# Side-chain replacements at a nanobody interface with FliS

The flagellar secretion chaperone FliS from Betaproteobacteria poses a problem of mixed chemistry. Its helices and loops place hydrocarbon side chains beside charged ones, and a binder must cover the former without leaving the latter cut off from water or polar partners.

Target sequence: MNMTAAIKAYSNVAIESKTHSSDPHKLILMLYQGALLSIASAKNQMMRNEIAAKGKSISQAIAIINEGLKASLDMKVGAPLVQNLSDLYDYMCQRLLVANMKNDTAILDEVSTLLIDLRGAWEGIRPIEARPQTNSPQQPAAKMPLVYGRM

Starting nanobody sequence: QVQLVESGGGLVQPGGSLRLSCAASGRTRFDNIILAMAWFRQAPGQGLEAVATINLFTGSTYYADSVKGRFTISRDNSKNTLYLQMNSLRAEDTAVYYCAARVIGSGGSPYWGQGTLVTVSS

This is the structural model for those sequences.
């Protein structure tokens, strides 16, 4: 794991006076959170037509994803998941570039949704809640879930 | 859209064993990125019960108290296939067993299989 690159990508949030003794798992969560905050800032700036600020926020999100999250992947461990994550991070960065060029907030929402899902999985067991009302017509009609936060 | 197909259900004697499988397939760009998988069951006239969950990032597992020590959830890392090994089966384990998966880009909504029936009866 490249702790130096991750810390530089996160530096404005990491409270730089602290040592780098934090749990590596916690550092990855902070990178997800930092990228999400940068995308949220870009969305607000895009809606307010603040072009320079928006470009800076998108560039920061790309740096966090590419130089922090992607760079921290150990390609030798869990190979199918690691390669798929690497490809997904590349996709996110490409999508953020398109969002920047087109001022498209829907693309920012797309990338945010992907990051939220990844952050949730990285935070440990997040309970799979029983089926919400969906448009999957072939699934059995089960009663609504009784599972509340046990997972 | 991701599809989940359960198999391996059937009739088994009390004290017996059964292995359920859940194969995941789909047409999403990220169908290889399943974040978590779980087994649920529904006995006749009962609500859904979470049986076991596995976080595919951390490997952390959770088991309902009613199955702890008897059931084991696992996944084949080379395939998108989830397993539930059920040992020391009891009559109260009789239920329809459903596979569920949280997939990247789903917004937290799980995908569900159609279910496989397990009957434990002498």

All structures and outcomes here are computed, not measured, with each change judged from a predicted interface. Every mutant derives from the parent sequence, the best design so far. Replaced residues belong to the nanobody, and the residues they touch to FliS.

## I33W + A36G + N55V

Ile33 lies against Asn84 and Leu88, Ala36 grazes Ile128, and Asn55 hydrogen-bonds to the Ala121 backbone. Predicted affinity decreases, and no reliable pose emerges. Valine cannot make that side-chain bond, and tryptophan may be too large.

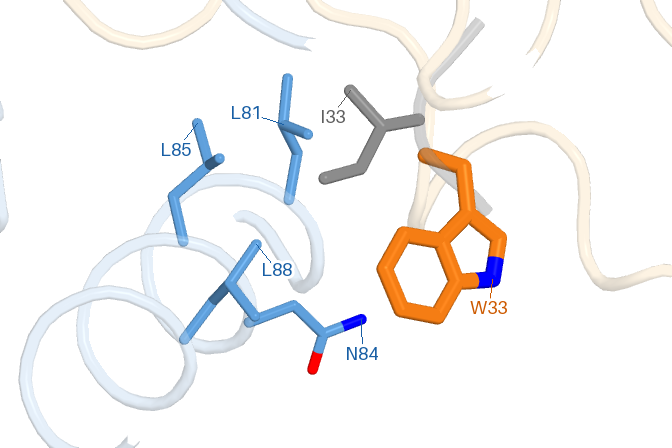
I33W near target Asn84 and Leu88, with the old side chain gray, the new one orange and target residues blue. Only one of the repeated predictions is pictured each time, with dashes for its possible hydrogen bonds; the text counts only contacts that most of the models share.

## A36K + Y62G + Y111D

Ala36 brushes Ile128, while neither tyrosine has a steady partner. Predicted affinity is lower. The mutant's placement is uncertain, and the parent's sparse contacts here do not explain the loss.

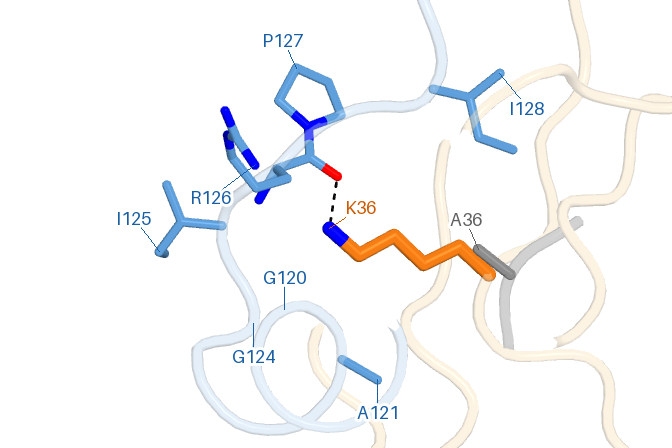
A36K near target Ala121, Arg126 and Ile128.

## R102S + S106T + Y111L

Arg102 sits near the like-charged Arg126, Ser106 makes a backbone hydrogen bond to Asp117, and Tyr111 lacks stable contacts. The combination is predicted to impair binding and yields no dependable pose. Any relief of repulsion seems outweighed, perhaps by altered loop shape.

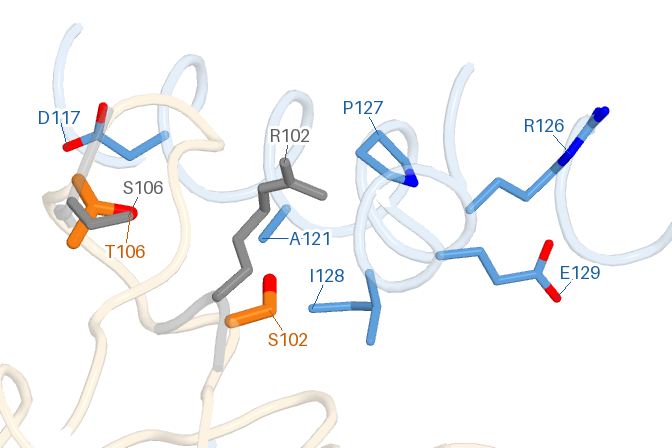
R102S + S106T near target Asp117 and Arg126.

## I104E + G107R

Ile104 nestles among Leu88, Leu114, Asp117 and Leu118, and Gly107 just reaches Asp117. Predicted affinity decreases sharply. The complex is poorly defined, but burying a carboxylate among leucines, beside another acid, is a plausible cause.

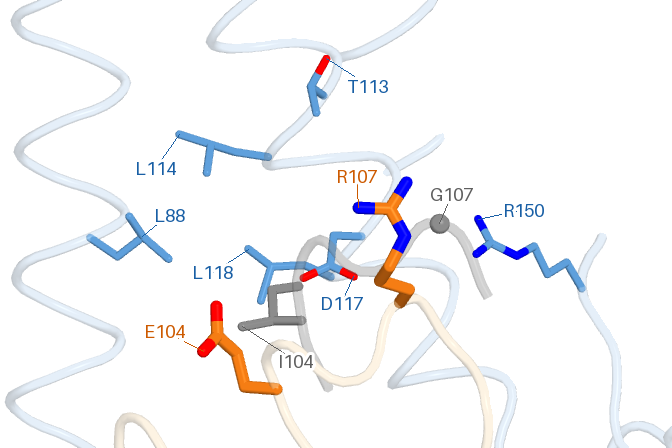
I104E + G107R near target Leu114, Asp117 and Leu118.

## I33L + A36G + I104L

Both isoleucines contact Leu88, and Ala36 skims Ile128. Predicted affinity is lower, with no trustworthy pose. Since leucine preserves hydrophobicity, the cost may lie in altered branching or in glycine's flexibility.

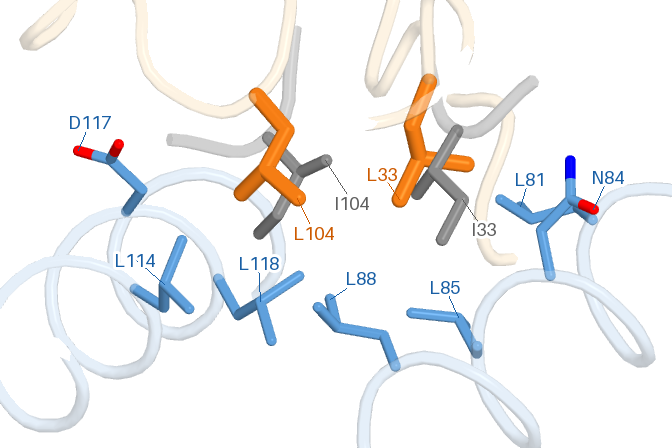
I33L + I104L near target Leu88, Leu114 and Leu118.

## F57L + P110G

Phe57 contacts Leu81, Leu85, Leu118, Ala121 and Trp122, while Pro110 rests against Ile128. Predicted affinity increases, and this mutant becomes the parent sequence.

In the shifted pose, Leu57 keeps all those partners except Leu118, and Gly110 has none. Nanobody Arg29, Phe40 and Asn55 also lose packing, so contacts alone do not explain the gain. A smaller side chain or freer loop may let the nanobody settle better.

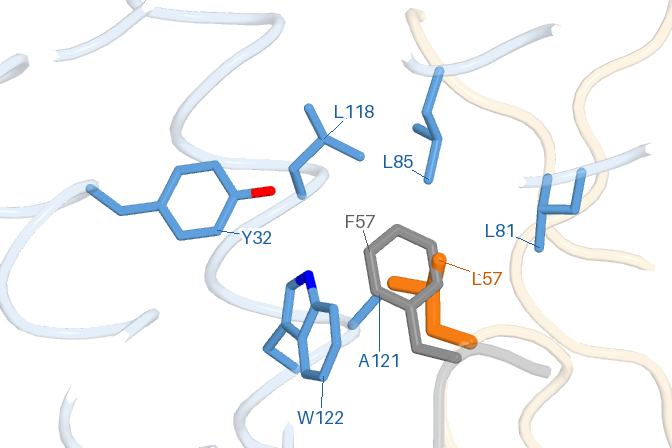
F57L near target Leu85, Ala121 and Trp122.

## A36T + G110D

Neither Ala36 nor Gly110 now touches FliS consistently. Predicted affinity is essentially unchanged, and the parent sequence is retained. Although the pose moves, both new side chains remain unengaged, which probably explains the tolerance.

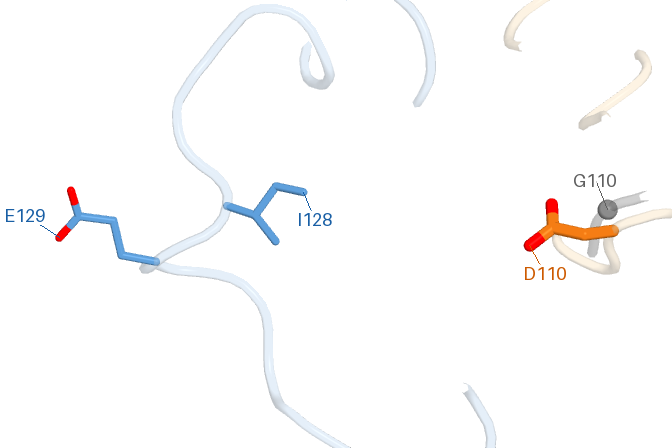
G110D near target Ile128 and Glu129.

## R29S + L57G + G108P

Leu57 sits against Leu81, Leu85, Ala121 and Trp122. Arg29 only grazes Tyr91 and Glu110, as Gly108 does Asp117 and Arg126. Predicted affinity is much lower, and the placement is unresolved. Glycine probably leaves a hydrophobic patch uncovered, though proline could also distort CDR3, the third binding loop.

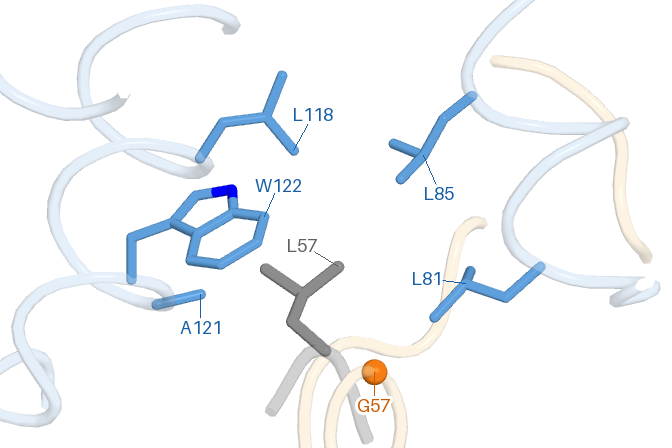
L57G laid onto the parent's pose, near target Leu85, Ala121 and Trp122.

## L57Y + T58V + A100S

Leu57 covers that same patch, Thr58 meets His25 and Trp122, and Ala100 has no regular partner. These replacements are predicted to impair binding.

Tyr57 hydrogen-bonds to Tyr89 and the Leu69 backbone, and Val58 retains Trp122, but the pose shifts and nanobody Ile104 loses Leu114. The new bonds may not repay the disturbed packing.

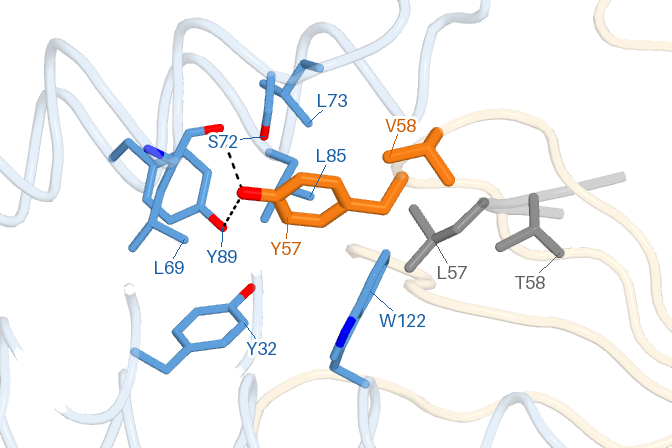
L57Y + T58V near target Leu69, Tyr89 and Trp122.

## I104H + G105R + G110K

Ile104 contacts the leucines around Asp117, Gly105 makes a backbone hydrogen bond to that aspartate, and Gly110 is unengaged. Predicted affinity decreases, leaving no credible pose. Positive charge near an acid apparently cannot compensate for a more polar residue among the leucines.

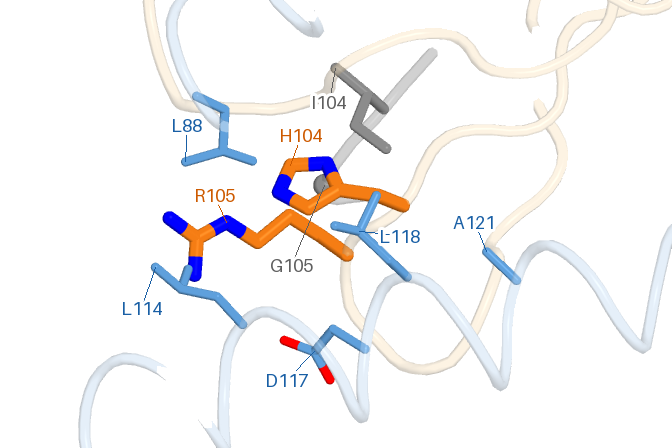
I104H + G105R near target Leu114, Asp117 and Leu118.

## F30P + I33F + A36Y

Phe30 touches Leu88, Tyr91 and Leu114, Ile33 touches Asn84 and Leu88, and Ala36 has no lasting contact. Predicted affinity is higher, and all three replacements enter the parent sequence.

As the nanobody resettles, Pro30 meets Asp87 and Tyr91, while Phe33 adds Leu81 and Leu85. Tyr36 reaches Ala121 and hydrogen-bonds to the Ile125 backbone. Broader aromatic coverage plausibly outweighs packing lost by nanobody Leu35 and Ile104, although no single replacement can be credited.

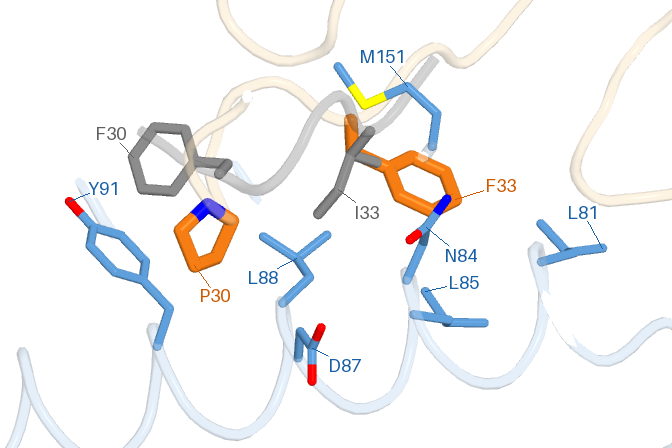
F30P + I33F near target Leu85, Leu88 and Tyr91, with the old nanobody laid onto the new pose.

## F33I + L57G + S109Y

Phe33 spans Leu81, Asn84, Leu85 and Leu88, Leu57 contacts Leu85, Ala121 and Trp122, and Ser109 lacks a steady partner. Predicted affinity decreases steeply. No convincing complex is modelled, perhaps because two neighbouring hydrophobic contacts shrink together.

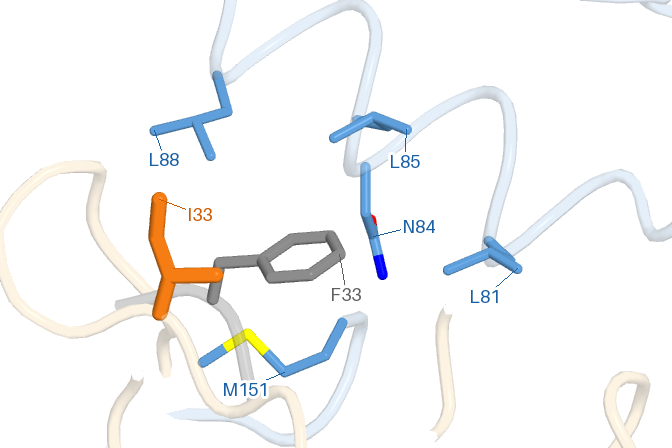
F33I laid onto the parent's pose, near target Leu81, Leu85 and Leu88.

## D31I + G105N + S109F

Asp31 lies against Tyr91 near the like-charged Glu110, Gly105 bonds to Asp117, and Ser109 remains unengaged. This mutant is predicted to improve binding and becomes the parent sequence.

Ile31 keeps Tyr91, Asn105 preserves the backbone bond while adding Thr113 and Leu114, and Phe109 reaches Ala130. The shifted pose also brings framework residues Tyr98 and Trp112 against target Pro137. Reduced repulsion and added packing may both contribute.

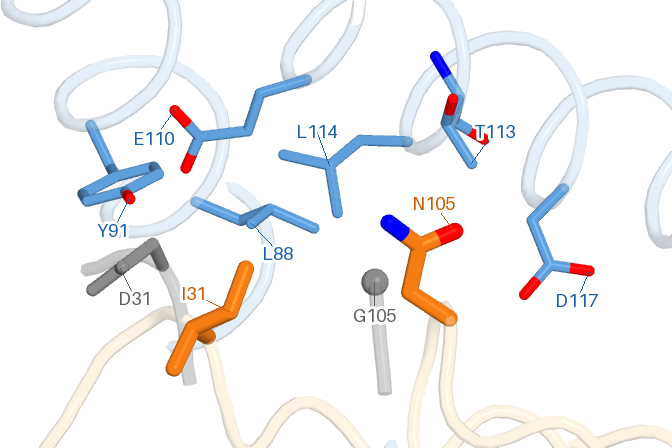
D31I + G105N near target Tyr91, Glu110, Thr113 and Asp117.

## I31D + Y36A + N105G

Ile31 touches Tyr91, Tyr36 touches Ala121 and Pro127, and Asn105 engages Thr113, Leu114 and Asp117. With the starting residues restored, predicted affinity is lower.

Asp31 retains Tyr91, but Ala36 disengages, Gly105 keeps only its backbone bond, and the framework leaves target Pro137. The three displaced residues therefore appear useful as a group.

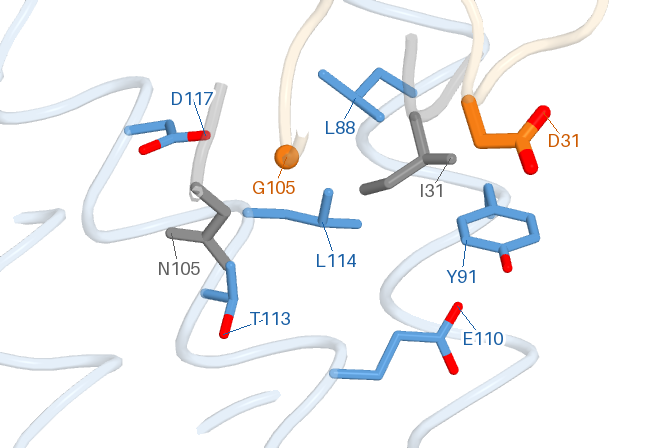
I31D + N105G near target Tyr91, Glu110 and Asp117.

## P30R + F109N

Pro30 rests on Asp87 and Tyr91, and Phe109 on Ala130. Predicted affinity is far lower. Neither new residue holds a contact, so arginine gains no salt bridge with Asp87. Losing both nonpolar contacts may drive the accompanying shift, which gains target Leu118 and Ile128 packing but surrenders Thr113 and Pro137.

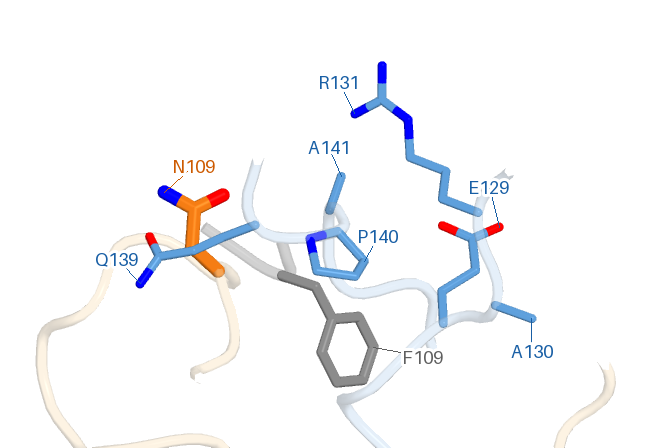
F109N near target Ala130 and Arg131.

## The resulting design

The best design carries F30P + D31I + I33F + A36Y + F57L + G105N + S109F + P110G. Its predicted affinity is far higher than that of the starting nanobody, and its interface is modelled with confidence.

Final sequence: QVQLVESGGGLVQPGGSLRLSCAASGRTRPINFILYMAWFRQAPGQGLEAVATINLLTGSTYYADSVKGRFTISRDNSKNTLYLQMNSLRAEDTAVYYCAARVINSGGFGYWGQGTLVTVSS

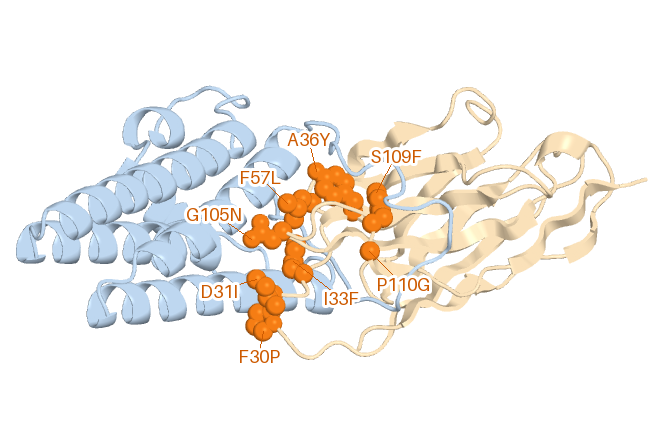
The final complex, with FliS pale blue, the nanobody pale orange and side chains that differ from the start as orange spheres.

The predictions favor fitted hydrophobic coverage of the FliS helices: nanobody Pro30 and Ile31 against target Tyr91, Phe33 over Leu85 and Leu88, Leu57 against Ala121 and Trp122, and Ile104 against Leu114 and Leu118. Aromatic side chains at nanobody positions 36 and 109 extend this coverage to the target's loop. Polar residues supply specific links, with nanobody Asn55 bonding to the Ala121 backbone, and Arg102 and Asn105 engaging Asp117 through a salt bridge and a backbone bond, respectively.

The predictions disfavor nanobodies with glycine or tyrosine at 57, glutamate, histidine or even leucine at 104, or polar residues at both 30 and 109. Because the replacements come in combinations, each positional preference remains an inference.